# A helical minibinder against an HxlR-type HTH protein

The starting design is a 91-residue minibinder that lays two helices across a largely helical target, an HTH hxlR-type domain-containing protein from Pseudomonadota. All structures and binding outcomes here are computed, not measured.

Target sequence: MDATASLNLFENCSGVGEVLSRIGDKWTVQVVVALHQEPRRFNSLKKLVPGISQQMLTRTLKALERDGMVKRIVHDTTPPQVEYSLTELGLSLSDPVRRLAEWAIAHRDVIGRCRDVFDTRSQRSAKDGQHRGQ

Starting design: SGMSEEERERRIREIREFLEQLRRLRAGTRRLIEELREAIEEDKSAPNAGSPAMKRVIAILERFLRVFERYLEGVEEFMRELERELEELES

Predicted structure:
Amino acid sequence: MDATASLNLFENCSGVGEVLSRIGDKWTVQVVVALHQEPRRFNSLKKLVPGISQQMLTRTLKALERDGMVKRIVHDTTPPQVEYSLTELGLSLSDPVRRLAEWAIAHRDVIGRCRDVFDTRSQRSAKDGQHRGQ
Amino acid sequence: SGMSEEERERRIREIREFLEQLRRLRAGTRRLIEELREAIEEDKSAPNAGSPAMKRVIAILERFLRVFERYLEGVEEFMRELERELEELES
Repeated sequence: MDATASLNLFENCSGVGEVLSRIGDKWTVQVVVALHQEPRRFNSLKKLVPGISQQMLTRTLKALERDGMVKRIVHDTTPPQVEYSLTELGLSLSDPVRRLAEWAIAHRDVIGRCRDVFDTRSQRSAKDGQHRGQ
Repeated sequence: SGMSEEERERRIREIREFLEQLRRLRAGTRRLIEELREAIEEDKSAPNAGSPAMKRVIAILERFLRVFERYLEGVEEFMRELERELEELES
């Protein structure tokens, strides 16, 4: 098997963000990850999830609550404070995604080095193809 | 010729360092794959496994698993390629 075929998998799998974009359900995954460590209020979540609109966050939280992945916590303060937290179902998604992020951080340097090799070979293959026009 | 003794020795050292990093990546990727398999199996065995929400969680995790299984294959192939080059340089 040639090295180009092997390295295409590195290109397709590099970066947590690229993986998240390709699986779909982007807002669901990002919201549950933002809730992984602690309960958060609506405006905190909006700041933590880049690019999410208020309308989209509202819809995402409603869907997650209806699905049993998120629960609303009403704190007995004056005025009352509302937070969102993960249920055990919500953790069943956020835990594996957190471990994926840890993997990406732990191996960042070697993943980058592999990407550099792929980029160099792609440039070399394009140049060799031009010389071998027969 | 294209390689002096100094260039050969430098390439050998580079490959050995790279293989050490790749072994750690391989081990970490294998661990992540096993964790994904365990999470998927746990979710499939849960009382709510048939719910639309849990089915969506499982589908997301299964897609992650497929991506990382293919990634691991690529890492292993690249390591074999480097091991062959190392053997040639050391012979």

On binder helix 1, Phe18, Gln21, Leu22, Leu25, Thr29 and Leu32 follow the target's helical surface from Val117 back to Arg99. On helix 2, Val57, Ile60, Phe64, Phe68, Tyr71 and Phe78 meet mostly nonpolar target side chains, flanked by salt bridges from Arg56 to target Asp67 and from Glu81 to target Arg121.

Each trial swaps binder residues in the current lead, initially the starting design. Contact partners always belong to the target.

## Trial 1: F68L and F78Y

On helix 2, Phe68 rests against target Leu100 and Trp103, and Phe78 against Phe10, Cys114 and Val117. Introduced into this binder, the swaps are a large predicted setback for binding. No reliable complex emerges. A smaller side chain at 68 or a hydroxyl in the nonpolar patch at 78 could be responsible.

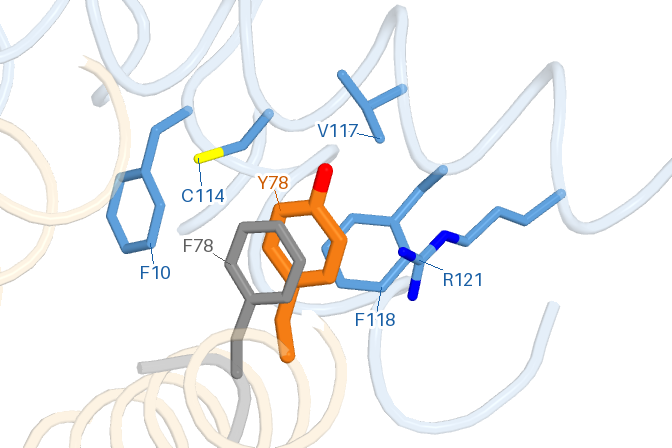
F78Y beside target Phe10, Cys114 and Val117, with the old side chain gray, the new one orange and target residues blue. These views use one predicted model apiece and draw its polar contacts as dashes; the text counts only contacts that most of the models share.

## Trial 2: L22F and E81R

Leu22 contacts target Val110, and Glu81 pairs with Arg121. In this model, the swaps appear to leave the binder much worse at binding, without a dependable placement. The ring may crowd position 22, and Arg81 would face a like charge.

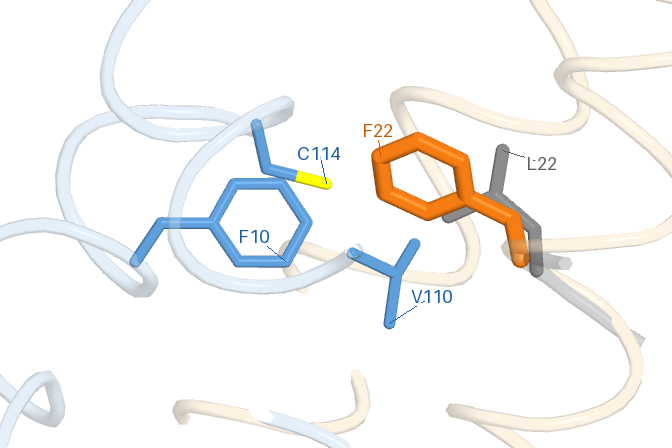
L22F near target Phe10, Val110 and Cys114, with the variant laid onto the earlier design's pose.

## Trial 3: F18Q and E81M

Phe18 covers target Val110, Arg113, Cys114 and Val117, while Glu81 bridges to Arg121. Relative to the current lead, this is predicted to be a far poorer binder, and its position is unresolved. Losing both an aromatic surface and a charge pair is a plausible cause.

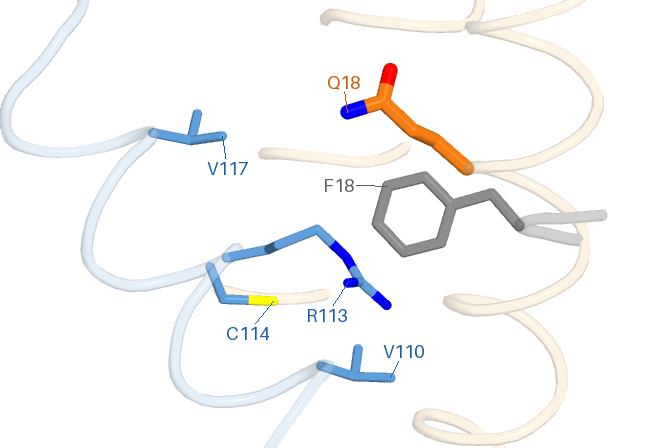
F18Q with target Val110, Arg113, Cys114 and Val117.

## Trial 4: L22V and D43S

Leu22 leans on target Val110, and Asp43 only grazes Ser92. The swaps are a neutral change for predicted binding. Val22 just reaches Val110 and Cys114, and Ser43 has no lasting partner. Elsewhere, binder Val57 gains Ser92 and Glu85 pairs with Arg121. A smaller nonpolar residue seems adequate at 22.

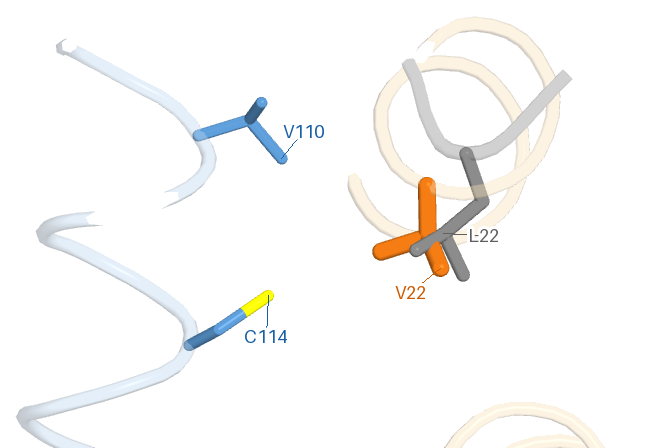
L22V with target Val110 and Cys114.

## Trial 5: R24N and A39E

On helix 1, Arg24 brushes target His107 and Ala39 brushes Pro96. In this model, the binder appears no better or worse at binding. Asn24 stays marginal, while Glu39 settles against Pro96 and binder Val57 gains Ser92. Extra contact at this edge apparently adds little.

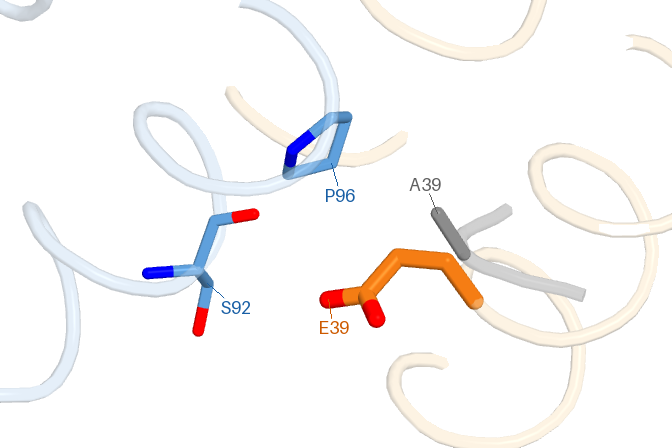
A39E with target Ser92 and Pro96.

## Trial 6: D43P and Y71F

Asp43 skims target Ser92, and Tyr71 lies against Cys13 and Trp103. Relative to the current lead, the variant is predicted to be an equivalent binder. Pro43 makes no stable contact. Phe71 keeps both partners and adds Val16, suggesting that the hydroxyl is dispensable.

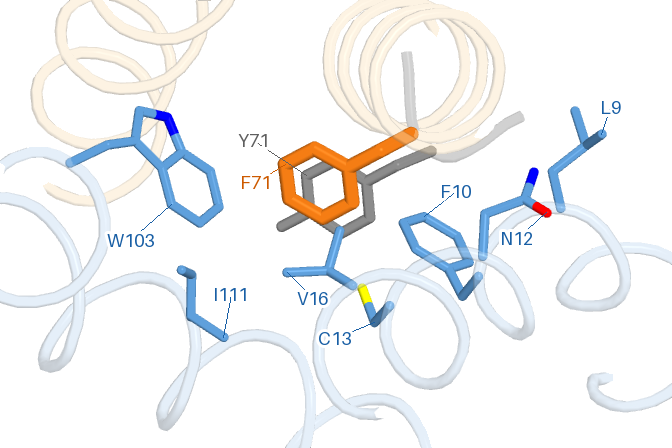
Y71F with target Cys13, Val16 and Trp103.

## Trial 7: L22K and R24K

Leu22 meets target Val110, and Arg24 lies at the fringe of His107. Introduced together, the lysines are a major setback for predicted binding, leaving no credible docked structure. Position 24 keeps its charge, so the likelier cause is a new charge facing nonpolar surface at 22.

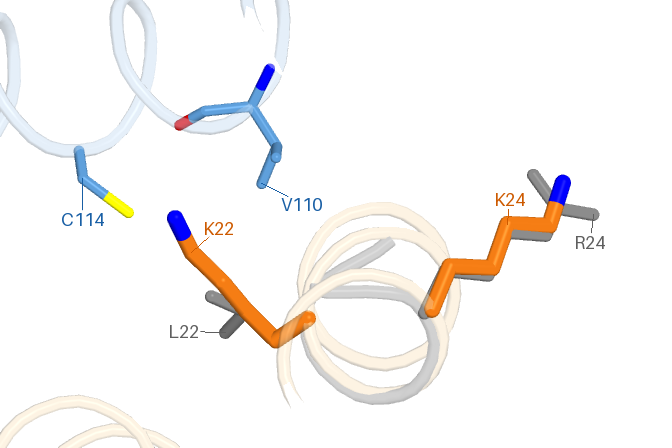
The L22K and R24K variant laid onto the earlier design's pose, with target Val110 and Cys114.

## Trial 8: R70L and Y71L

Arg70 has no consistent partner, while Tyr71 contacts target Cys13 and Trp103. In this model, the leucines leave binding about where it was. Leu70 remains unengaged, and Leu71 keeps only Trp103. Position 71 seems not to need a ring.

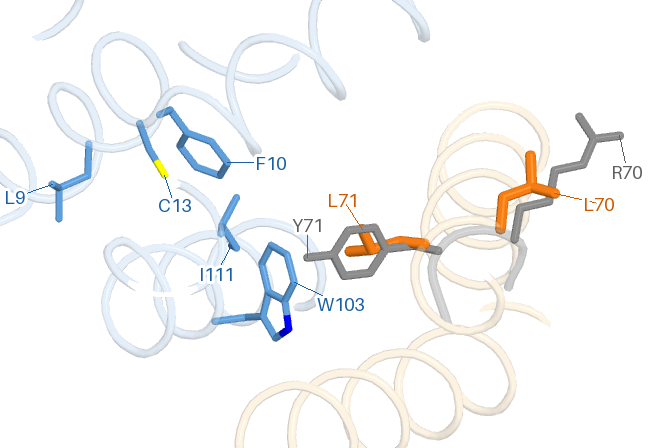
Y71L and R70L, with target Leu9, Phe10, Cys13 and Trp103.

## Trial 9: R56K and F64I

Arg56 pairs with target Asp67, and Phe64 sits among Val19, Leu20, Ile23 and Leu100. Relative to the current lead, the swaps make a better predicted binder, and both are carried forward.

Lys56 preserves the salt bridge, while Ile64 retains only Ile23. Nearby, binder Leu61 gains Leu93 and Arg63 hydrogen-bonds to the backbone of Ile23. Less bulk at 64 may let helix 2 seat better, though neither swap is tested alone.

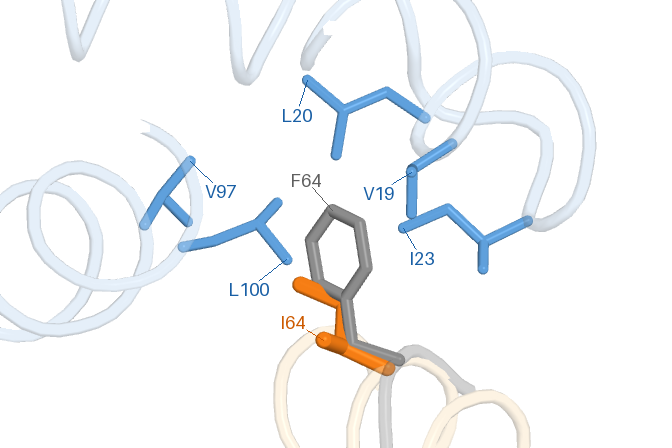
F64I with target Val19, Leu20, Ile23 and Leu100.

## Trial 10: F18N and L36Y

In the current lead, Phe18 covers target Arg113, Cys114 and Val117, and Leu36 grazes Pro96. The swaps are a severe predicted setback, with no trustworthy binding arrangement. As with F18Q, a polar amide probably substitutes poorly for the ring, although the bulk of Tyr36 may contribute.

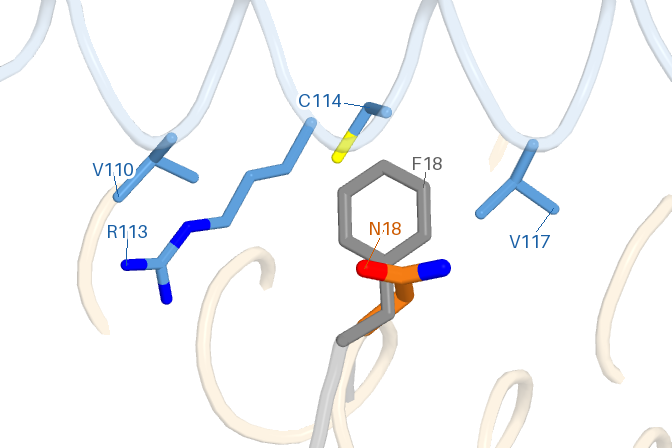
F18N with target Val110, Arg113, Cys114 and Val117.

## Trial 11: D43E and R63E

Asp43 brushes target Ser92. Arg63 lies along Ile23, hydrogen-bonds to its backbone and pairs with Asp25. In this model, the swaps appear to leave the binder worse at binding.

Glu43 stays peripheral, Glu63 merely grazes Arg22, and binder Ala39 loses its contact with Pro96. Charge reversal at 63 is the likely cause, since glutamate can neither donate that hydrogen bond nor pair with aspartate.

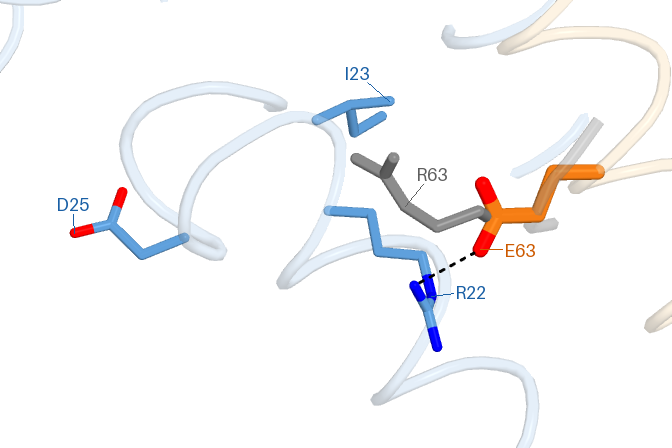
R63E with target Arg22, Ile23 and Asp25.

## Trial 12: Q21F and R70V

Gln21 touches target Val110 and hydrogen-bonds to Arg113, while Arg70 now rests on Leu9. Relative to the current lead, this is predicted to be a much poorer binder, with no settled placement. Phenylalanine cannot keep the hydrogen bond and may crowd the site, though shortening position 70 could also matter.

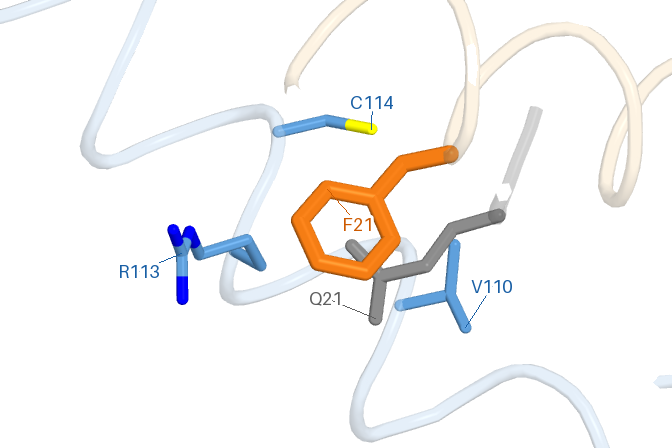
Q21F with target Val110, Arg113 and Cys114.

## Trial 13: A53G and Y71V

Ala53 contacts target Asp67, and Tyr71 now lies against Phe10 and Trp103. Introduced into this binder, the swaps are a predicted improvement for binding, and both join the current lead.

Gly53 lightly touches Asp67, Met69 and Leu89, and Val71 keeps Phe10. Binder Lys56 gains Met69, while Ala39 slips from Pro96. Trimming these side chains may ease the fit of helix 2, but the contacts do not show which swap helps.

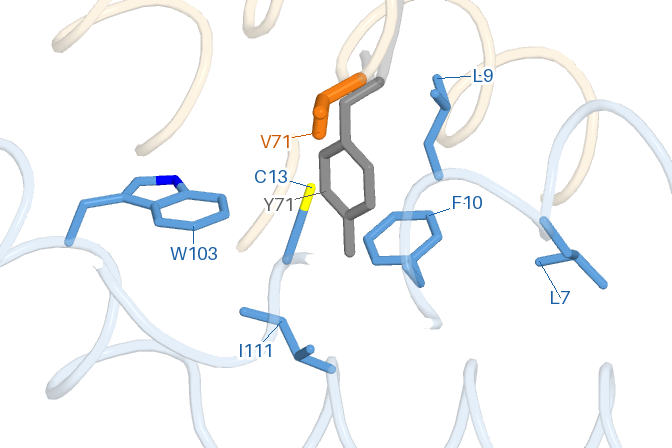
Y71V with target Leu7, Phe10, Cys13 and Trp103.

## Trial 14: A39S and D43N

Ala39 and Asp43 make glancing contact with target Pro96 and Ser92, respectively. In this model, the swaps leave the binder no better or worse at binding. Ser39 meets Pro96, Asn43 stays marginal, and binder Glu35 gains Arg99. This rim seems to accept small polar residues without benefit.

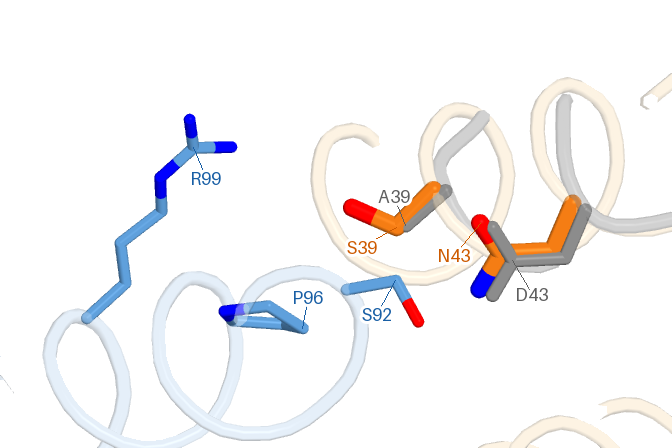
A39S and D43N with target Ser92, Pro96 and Arg99.

## Trial 15: D43N and E73R

Asp43 skims target Ser92, and Glu73 has no regular partner. Relative to the current lead, the predicted result is an equivalent binder. Neither new residue engages further, which probably explains the tolerance. Binder Ala39 regains Pro96, and Arg70 approaches the like-charged target Arg22.

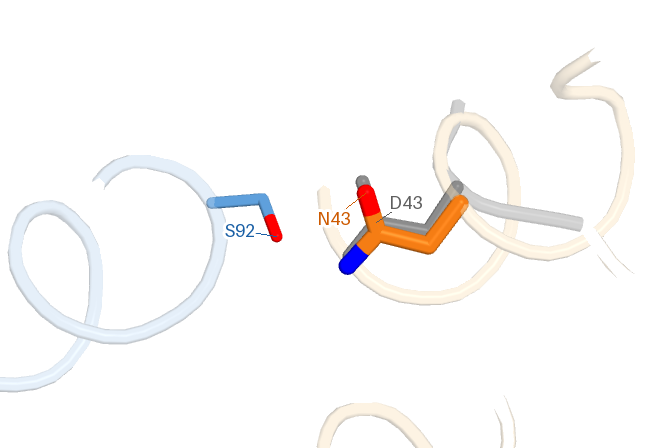
D43N with target Ser92.

## Trial 16: R24I and V67F

Arg24 grazes target His107, and Val67 on helix 2 just reaches Val19 and Ile23. Introduced into this binder, the swaps are neutral for predicted binding. Ile24 remains peripheral, while Phe67 rests against Val19. The ring apparently fits without offering a net advantage.

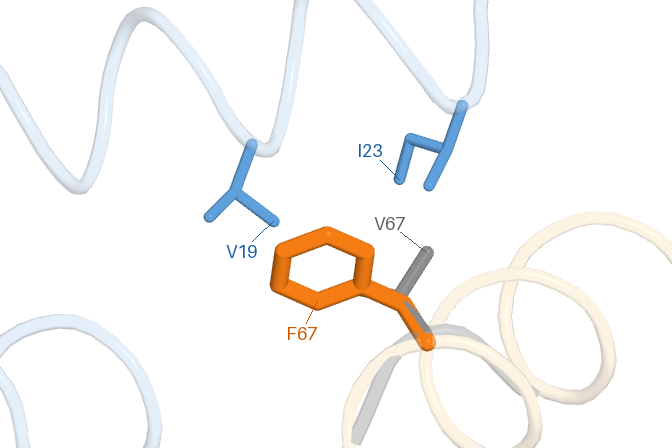
V67F with target Val19 and Ile23.

## Trial 17: L25E and A39Y

Leu25 nestles among target Trp103, His107 and Val110, and Ala39 brushes Pro96. In this model, the swaps appear to leave the binder far worse at binding.

Tyr39 meets Pro96, but Glu25 keeps only Trp103. Binder Gln21 and Leu22 lose Val110, and Thr29 loses its hydrogen bond to Trp103. These losses cluster around 25, suggesting that a carboxylate there loosens helix 1.

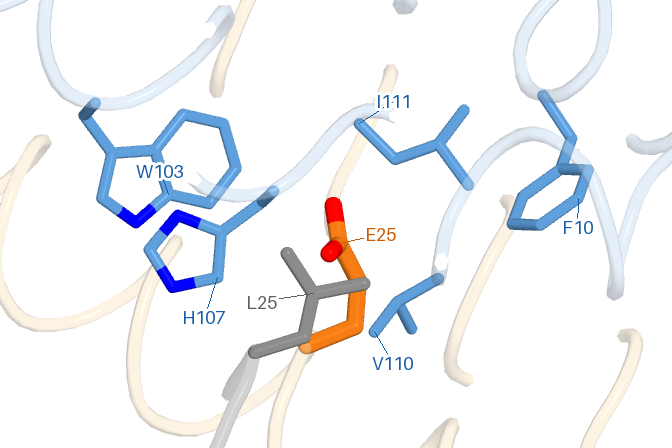
L25E with target Trp103, His107 and Val110.

## Trial 18: L61M and F78Y

Leu61 contacts target Leu93 and Pro96, and Phe78 now meets Leu7, Cys114 and Val117. Relative to the current lead, the swaps make a far poorer predicted binder.

Met61 loses Leu93 and Tyr78 loses Leu7. Binder Val71 gains Trp103, but Phe18 loses Val117 and Leu32 loses Arg99 and Leu100. F78Y also accompanies the large drop in trial 1, making its hydroxyl a suspect, though it is never isolated.

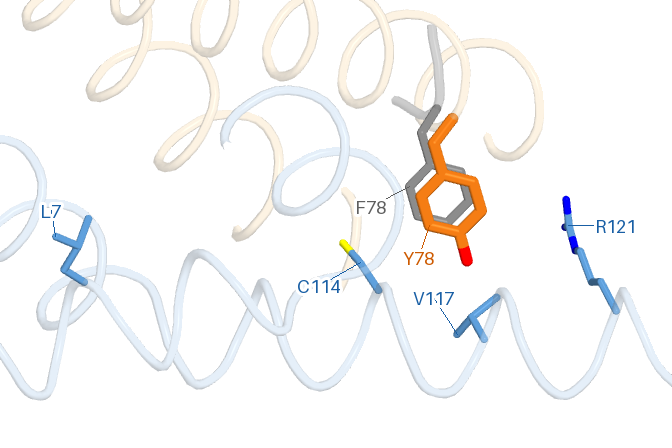
F78Y with target Leu7, Cys114, Val117 and Arg121.

## The final design

The best design comes from trial 13 and carries A53G, R56K, F64I and Y71V, all on helix 2. It is predicted to bind better than the start, with a confidently modelled interface.

Final sequence: SGMSEEERERRIREIREFLEQLRRLRAGTRRLIEELREAIEEDKSAPNAGSPGMKKVIAILERILRVFERVLEGVEEFMRELERELEELES

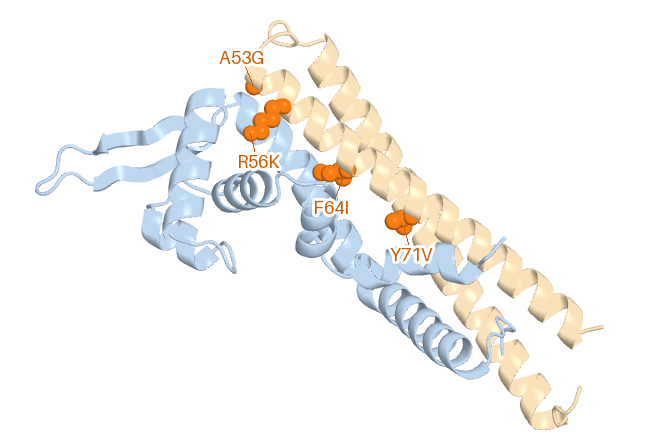
The final complex, with the target pale blue, the binder pale orange and side chains that differ from the start as orange spheres.

## What this target wants

The predictions favor a continuous nonpolar face on binder helix 1: Phe18 over target Cys114 and Val117, leucine or valine at 22 near Val110, and Leu25 and Leu32 around Trp103. Gln21 and Thr29 add hydrogen bonds to target Arg113 and Trp103.

On helix 2, they favor keeping Val57, Ile60 and Leu61 around target Leu93, Phe68 against Leu100 and Trp103, and Phe78 against Cys114 and Val117. Smaller residues, Gly53, Ile64 and Val71, accompany the predicted gains. Charges should complement the target: positive at 56 for Asp67, Arg63 for Asp25, and Glu81 for Arg121. Binder positions 24, 39, 43 and 73 accept some variation with little to gain.

The predictions argue against polar or charged residues at 18, 22 and 25, rings at 21 and 22, tyrosine at 78, reversing the charge at 63 and removing the acid at 81. Every trial pairs its swaps, so these single-position preferences remain inferences.